# Binding an exposed strand of an Aliarcobacter acyltransferase

The N-terminal stretch of this acyltransferase from Aliarcobacter poses a mixed chemical problem. Its backbone offers hydrogen bonds to a partner that lies in register, while its side chains intersperse hydrophobic groups with long, positively charged ones. A binder has to accommodate both.

Target sequence: MVIKKSNLKRLKVGIYGNNNTLEIDENCMLRDTNIIIQGKNLKVIIKNNCEIGGATIVCAGEKSSIEIDEYCLIASNIEIRNNDGHSIFENDKLINSSSNIHISNNVWICQNVKILKGVNIGSNSVIALNALVSSGKYQDNVILAGIPAKIIKRNISWSKELPK

Starting minibinder, 86 residues: GGPFTVHLSGVPLDKPSDILFAEIDDLTPNTLHVKVTIEINGTKKTFERTFDAGDDPDDEAAIEAAQAELERFQRRVEREARRLQQ

The two are predicted to dock like this:
């Protein structure tokens, strides 16, 4: 694993199995975060200038990844997992293989959000408080909300500035 | 952020049963606490150290010296992991 110059408060990392990678790029701020990588040929990448208030990140299975691009603002009580933890079969065929997660740049993830396997979040988007995001490709500049999460607003932007 | 870069990429995790645990904590802006536990071929080893770059953020020599101590610690973990793989 490689963790570049960043602010780290109570970071825990568990890497189980072989040929697994963790990269945390520079100028990140991670607090109360657990990263679990379990299996083979897995990759977790957190690009520069991300902030994480508190998360559990689980990358498990084989030949899969969780990638968080630059300038993401991730709050607390977050769960991000590419894998369900146990196998589900339909007619003796595995139906719930690991599936990649990609969070594009400048995404704001509010508190208590869960991001499941196969989620692709477009740039500049907001994931609202308590949302459960299921597999899918979500366009740039949207607000996702609800259980399961849906696009509730399009063509938005956000900033850290306190609204007046 | 903290002045430290942590490298544990050289720790061999070659088998499905091999484990690396790391706990990493900035105690202050220039002080890093690192605890690493490896479990390789059924043998568990723990390494723990605090690295202090001093109180002066402009003292580049002190920061480099603390990073060099962290890199020595990391090489010690890597060496022990390779020994346990044998």
């Amino acid at each position: 694993m490689v963790i570049k110059k960043s602010n780290l408060k109570r970071l825990k990392v568990g890497i189980y199995g072989n040929n697994n990678t963790l990269e945390i790029d520079e100028n990140c701020m991670l607090r109360d975060t657990n990263i679990i990588i379990q299996g083979k040929n897995l990759k977790v990448i957190i690009k520069n200038n991300c902030e994480i208030g508190g998360a559990t990140i689980v990358c498990a299975g084989e030949k899969s990844s969780i990638e968080i691009d630059e300038y993401c603002l991730i709050a607390s009580n977050i769960e991000i997992r590419n894998n369900d933890g146990h196998s589900i079969f339909e007619n003796d065929k595995l139906i719930n293989s690991s599936s990649n997660i990609h969070i594009s740049n400048n995404v704001w993830i509010c508190q208590n959000v869960k991001i499941l396997k196969g989620v692709n979040i477009g740039s500049n988007s907001v994931i609202a408080l308590n949302a459960l995001v299921s597999s899918g490709k979500y366009q740039d500049n949207v607000i996702l909300a609800g259980i399961p999460a849906k696009i509730i607003k399009r063509n938005i932007s956000w900033s850290k500035e306190l609204p007046k | 952020g903290g002045p430290f870069t942590v490298h544990l990429s050289g720790v061999p995790l070659d088998k499905p049963s091999d484990i690396l645990f790391a706990e990493i904590d900035d105690l202050t802006p220039n002080t890093l606490h690192v605890k690493v536990t490896i479990e390789i071929n059924g043998t568990k080893k723990t390494f723990e150290r605090t690295f202090d770059a001093g109180d002066d953020p402009d003292d580049e020599a002190a920061i480099e010296a603390a990073q060099a101590e962290l890199e020595r610690f990391q090489r010690r973990v890597e060496r022990e992991a390779r020994r346990l793989q044998q």

All structures and all gains or losses in binding described here come from computation, and none has been checked by experiment.

In the starting model, the binder's segment from Asp18 to Asp26, mostly its first strand, runs antiparallel to target residues Leu8 to Gly17. The binder's N-terminal loop adds backbone hydrogen bonds to target Met1, Ile3 and Ser6. Each variant is built from the running best and replaces it only by coming out ahead.

## The N-terminal loop and the paired strand

The variant combining G1N, L20K and I24K comes out far behind in the prediction. Binder Leu20 and Ile24 originally pair with target Ile15 and Leu11, and Ile24 also rests against target Leu8. Lysines may suit these hydrophobic neighbours poorly, but the variant has no reliable pose in which to examine that idea.

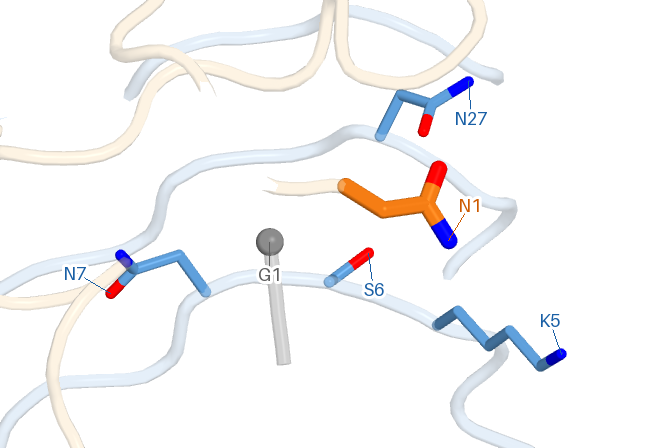
G1N, laid onto the earlier design's pose near target Lys5, Ser6, Asn7 and Asn27, with the old side chain gray, the new one orange and target residues blue. Here and below, any dashes link polar atoms that lie close in one sampled model; the text counts only contacts that most of the models share.

Together, F4D and L27S are predicted to impair binding severely. Binder Phe4 only grazes target Ile3 to Ser6, as Leu27 does target Lys9. The variant cannot be placed with confidence, and such light contacts do not explain the loss.

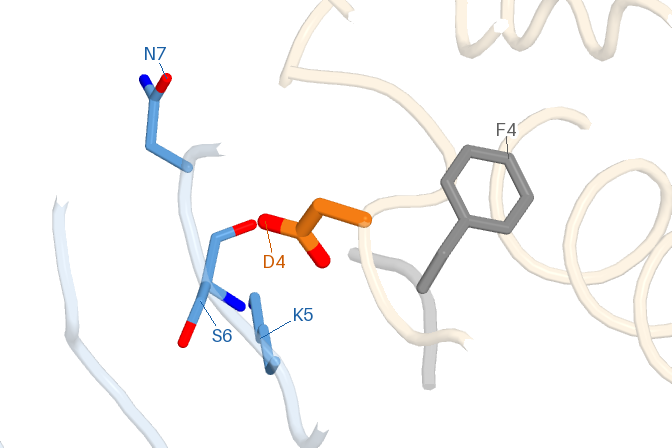
F4D beside target Lys5, Ser6 and Asn7.

D26E leaves predicted binding essentially unchanged and is not kept. The longer glutamate retains backbone pairing with target Leu8 and trades the aspartate's other contacts, spanning target Asn7 to Lys9, for a hydrogen bond to Asn7. The exchange appears roughly even.

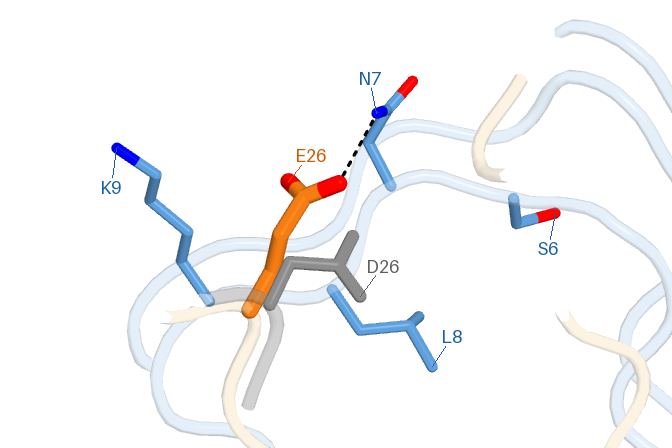
D26E with target Ser6, Asn7, Leu8 and Lys9.

With T5V and D25W, the design falls far behind in the prediction. Binder Val5 loses the threonine's packing against target Lys4. Trp25 lies against target Lys9, giving up the aspartate's packing on target Arg10 and its hydrogen bond to that residue's backbone. Removing an acid from this basic patch may be costly, although neither substitution is tested alone.

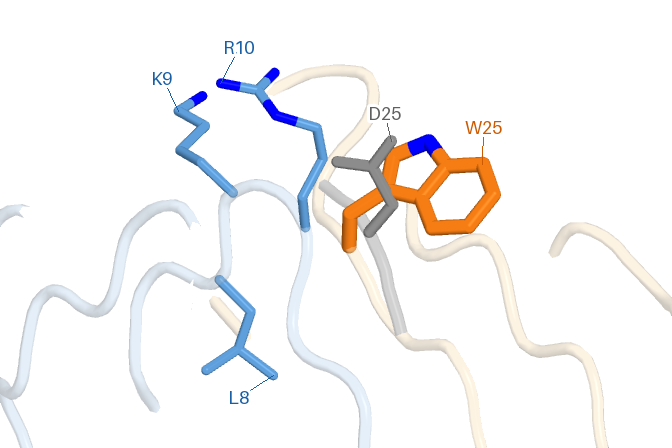
D25W near target Leu8, Lys9 and Arg10.

The combination of L13V, F21Y and A22V comes out level in the prediction and is set aside. Binder residue 13 shifts from target Ile15 to Tyr16, Tyr21 adds contact with target Lys12, and Val22 reaches target Met1. Meanwhile, binder Ser9 loses its backbone bond to Met1, perhaps offsetting the added packing.

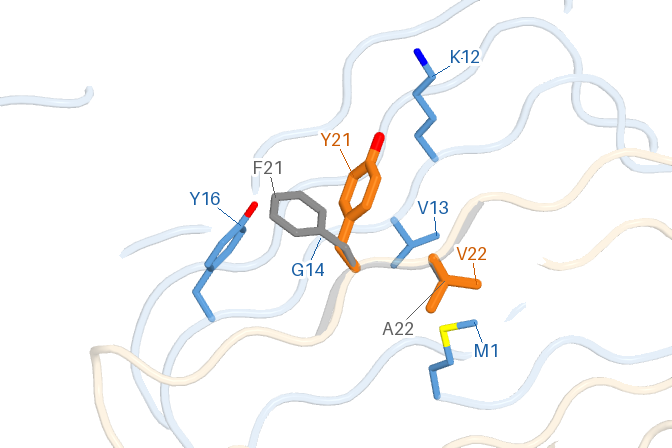
A22V and F21Y among target Met1, Lys12, Val13, Gly14 and Tyr16.

V6W alone is predicted to impair binding greatly. The tryptophan keeps the valine's backbone bond to target Ile3 and adds packing against Met1 and Ile3, while binder Ser9 loses its bond to Met1. That bond also disappears in the preceding, neutral variant, so its loss seems insufficient as an explanation. The bulky ring may fit poorly in this loop.

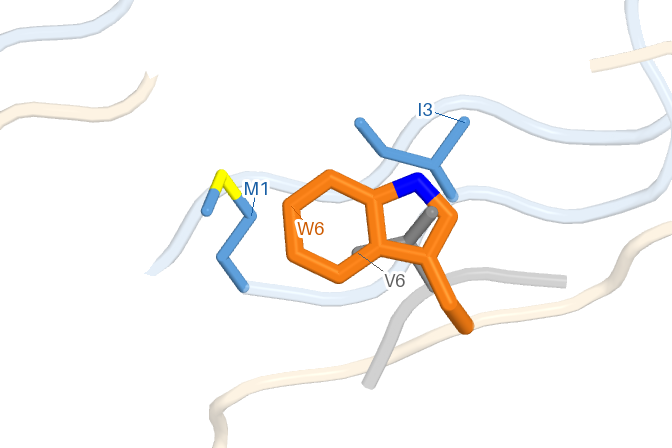
V6W beside target Met1 and Ile3.

## The strand's far end and its neighbours

Introducing V6K, D25S and D26T puts the design far behind in the prediction. The original residues hydrogen-bond to target Ile3, Arg10 and Leu8, respectively, so loop and strand are altered at once. No dependable pose emerges, and the damage cannot be assigned to one substitution.

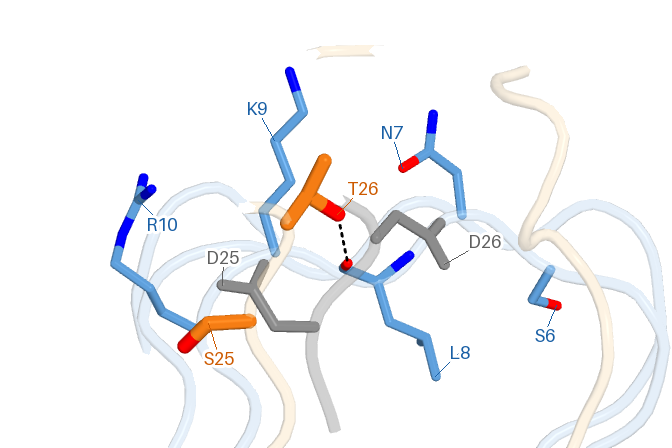
D26T and D25S alongside target Ser6 to Arg10.

I24L with D26H is predicted to improve binding, and both are carried forward. Binder Leu24 keeps the isoleucine's contacts with target Leu8 and the Leu11 backbone, and now packs against Leu11 too. His26 preserves the aspartate's contacts, while binder Glu23 gains packing on target Lys12. Leucine branches farther from the backbone than isoleucine and may fit this hydrophobic patch better, but the gain belongs to the pair.

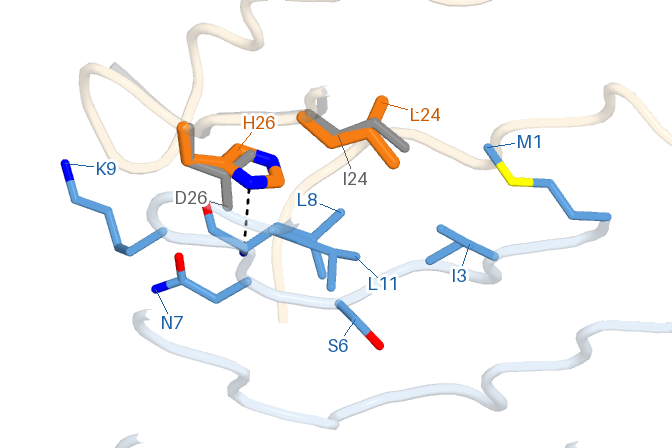
D26H and I24L with target residues including Asn7, Leu8, Lys9 and Leu11.

F4H, L13M and L20M together make no appreciable difference to predicted binding and are dropped. Binder residue 4 remains peripheral, and Met13 meets target Ile15 as the leucine does. Met20 keeps the backbone bond to Ile15 but loses the packing that Leu20 has there in the running best.

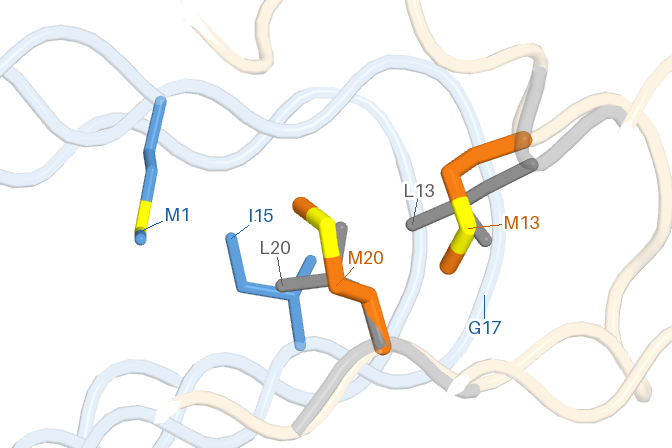
L20M and L13M near target Met1, Ile15 and Gly17.

H26Q ties with the running best in the prediction, so histidine stays. Glutamine reproduces the packing against target Asn7 and Leu8 and the hydrogen bonds to Leu8 and Lys9, suggesting that the imidazole ring is dispensable.

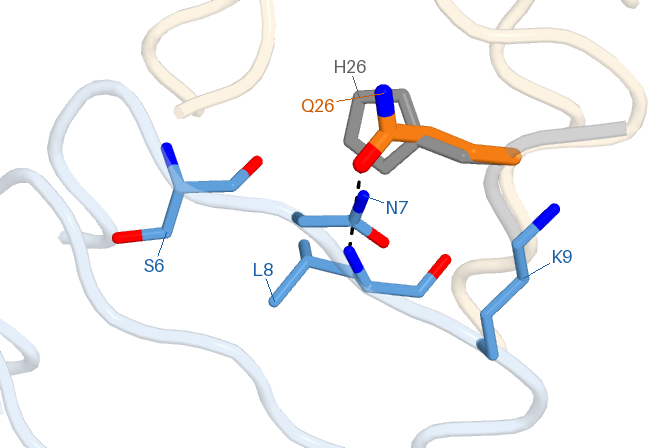
H26Q beside target Ser6, Asn7, Leu8 and Lys9.

A variant carrying F4W, L20V and L24Y is predicted to impair binding sharply. Binder Tyr24 extends the leucine's contacts to target Ile3 and the Arg10 backbone, but Val20 no longer packs against target Ile15. Binder Gly2 also loses its bond to target Ser6, and Ala22 its contact with target Met1. The larger aromatic residues may displace the loop.

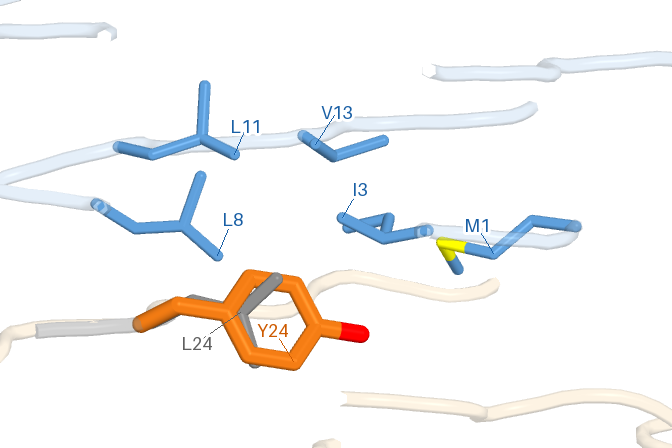
L24Y among target Met1, Ile3, Leu8, Leu11 and Val13.

## The face bearing target Lys12 and Tyr16

I19L, F21I and H26Q come out ahead in the prediction, and all three enter the running best. Binder Leu19 maintains packing against target Tyr16, while Ile21 meets target Lys12 in place of the phenylalanine's contact with Gly14. The backbone bond from binder residue 26 to target Lys9 is lost, as is a salt bridge from Asp25 to that lysine. Since H26Q alone is neutral, the benefit probably involves position 19, position 21 or both.

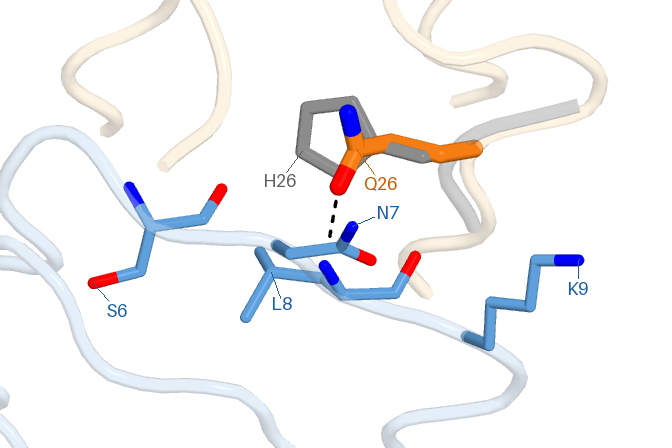
H26Q, in the triple variant, with target Ser6 to Lys9.

I21N is predicted to impair binding. The asparagine loses the isoleucine's packing against target Lys12 and only brushes Val13, Gly14 and Tyr16. Lysine has a long hydrocarbon stem beneath its charge, which plausibly suits a nonpolar neighbour better than a short amide.

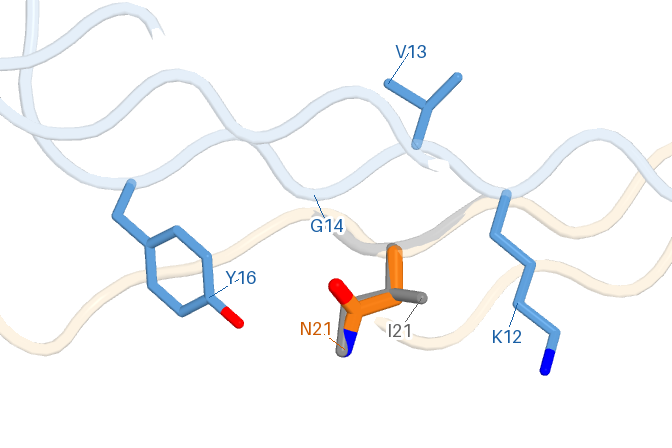
I21N near target Lys12, Val13, Gly14 and Tyr16.

## The binder's loop and the target's N-terminus

Predicted binding holds steady with D14T, which is not retained. Either side chain makes only glancing contact with target Asn18, consistent with a peripheral position. Binder Gln26 regains its backbone bond to target Lys9 without evident benefit.

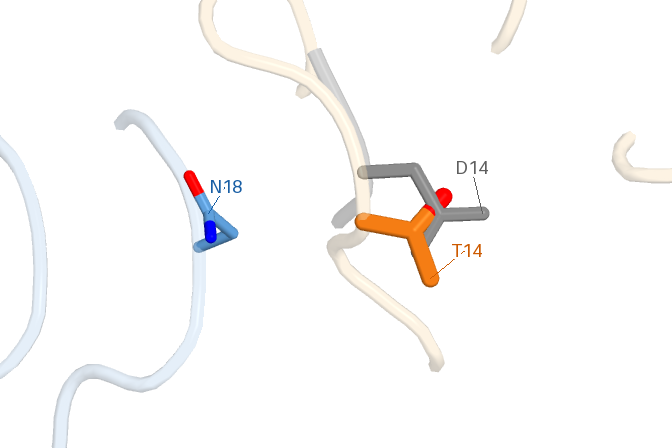
D14T beside target Asn18.

G1Y, V6F and L24I together come out behind in the prediction. Binder Tyr1 stays marginal, Phe6 adds packing against target Met1 and Ile3, and Ile24 loses packing on target Leu11 and pairing with Arg10. Binder Gly2, Thr5 and Leu8 all shed contacts. Both a crowded loop and the return to isoleucine could contribute.

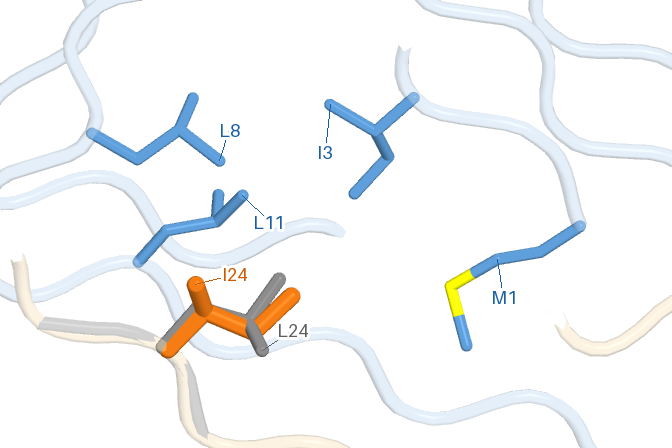
L24I with target Met1, Ile3, Leu8 and Leu11.

H7N is predicted to improve binding and is kept. The histidine lies against target Val2, whereas the asparagine only skims Met1 and Val2, and binder Ser9 gains a backbone bond to Met1. The smaller side chain may let the loop settle into better backbone pairing.

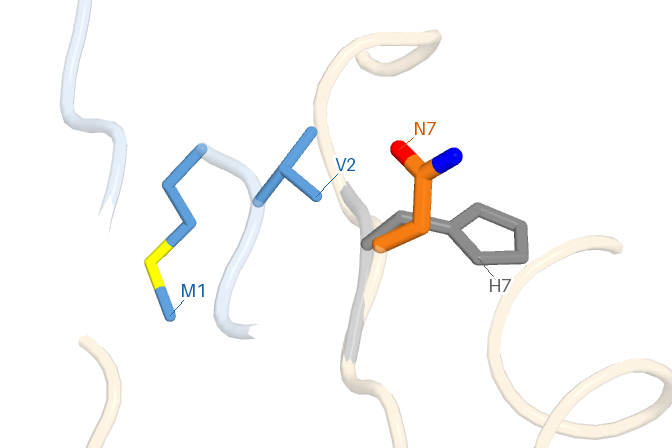
H7N beside target Met1 and Val2.

## The interface as a whole

The best design carries H7N, I19L, F21I, I24L and D26Q relative to the start. It comes out far ahead of the start in the prediction, with a confidently modelled interface.

Final sequence: GGPFTVNLSGVPLDKPSDLLIAELDQLTPNTLHVKVTIEINGTKKTFERTFDAGDDPDDEAAIEAAQAELERFQRRVEREARRLQQ

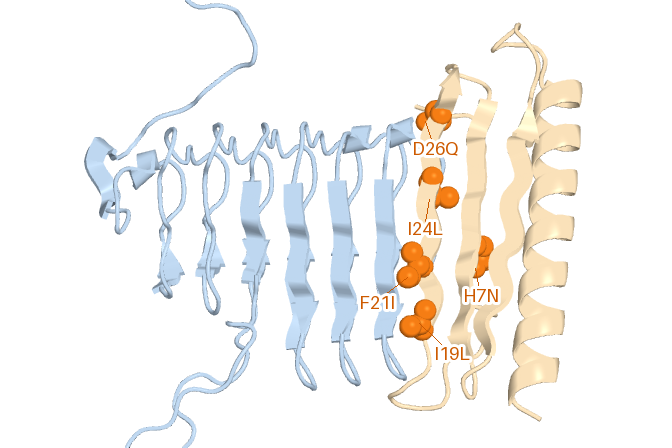
The whole final complex, with the target pale blue, the binder pale orange and side chains that differ from the start as orange spheres.

The predictions favor a binder that pairs with the target's backbone through both its loop (Gly2, Val6, Leu8 and Ser9) and its strand region (Asp18, Leu20, Ala22, Leu24 and Gln26). On that framework they favor medium-sized aliphatic side chains: leucine at 24 against target Leu8 and Leu11, leucine at 19 against target Tyr16, and isoleucine at 21 against target Lys12 and Tyr16. In the loop, compact residues fare best at positions 6 and 7. Position 26 accepts several polar side chains, while Thr5 and Asp25 seem worth retaining beside target Lys4 and Arg10.

Single substitutions argue against tryptophan at binder position 6 and asparagine at 21. Combined variants warn, less specifically, against lysine at 6, 20 or 24 and tyrosine at 24. Extra side-chain contact is not by itself a sign of better predicted binding, particularly when it comes with a loss of backbone pairing.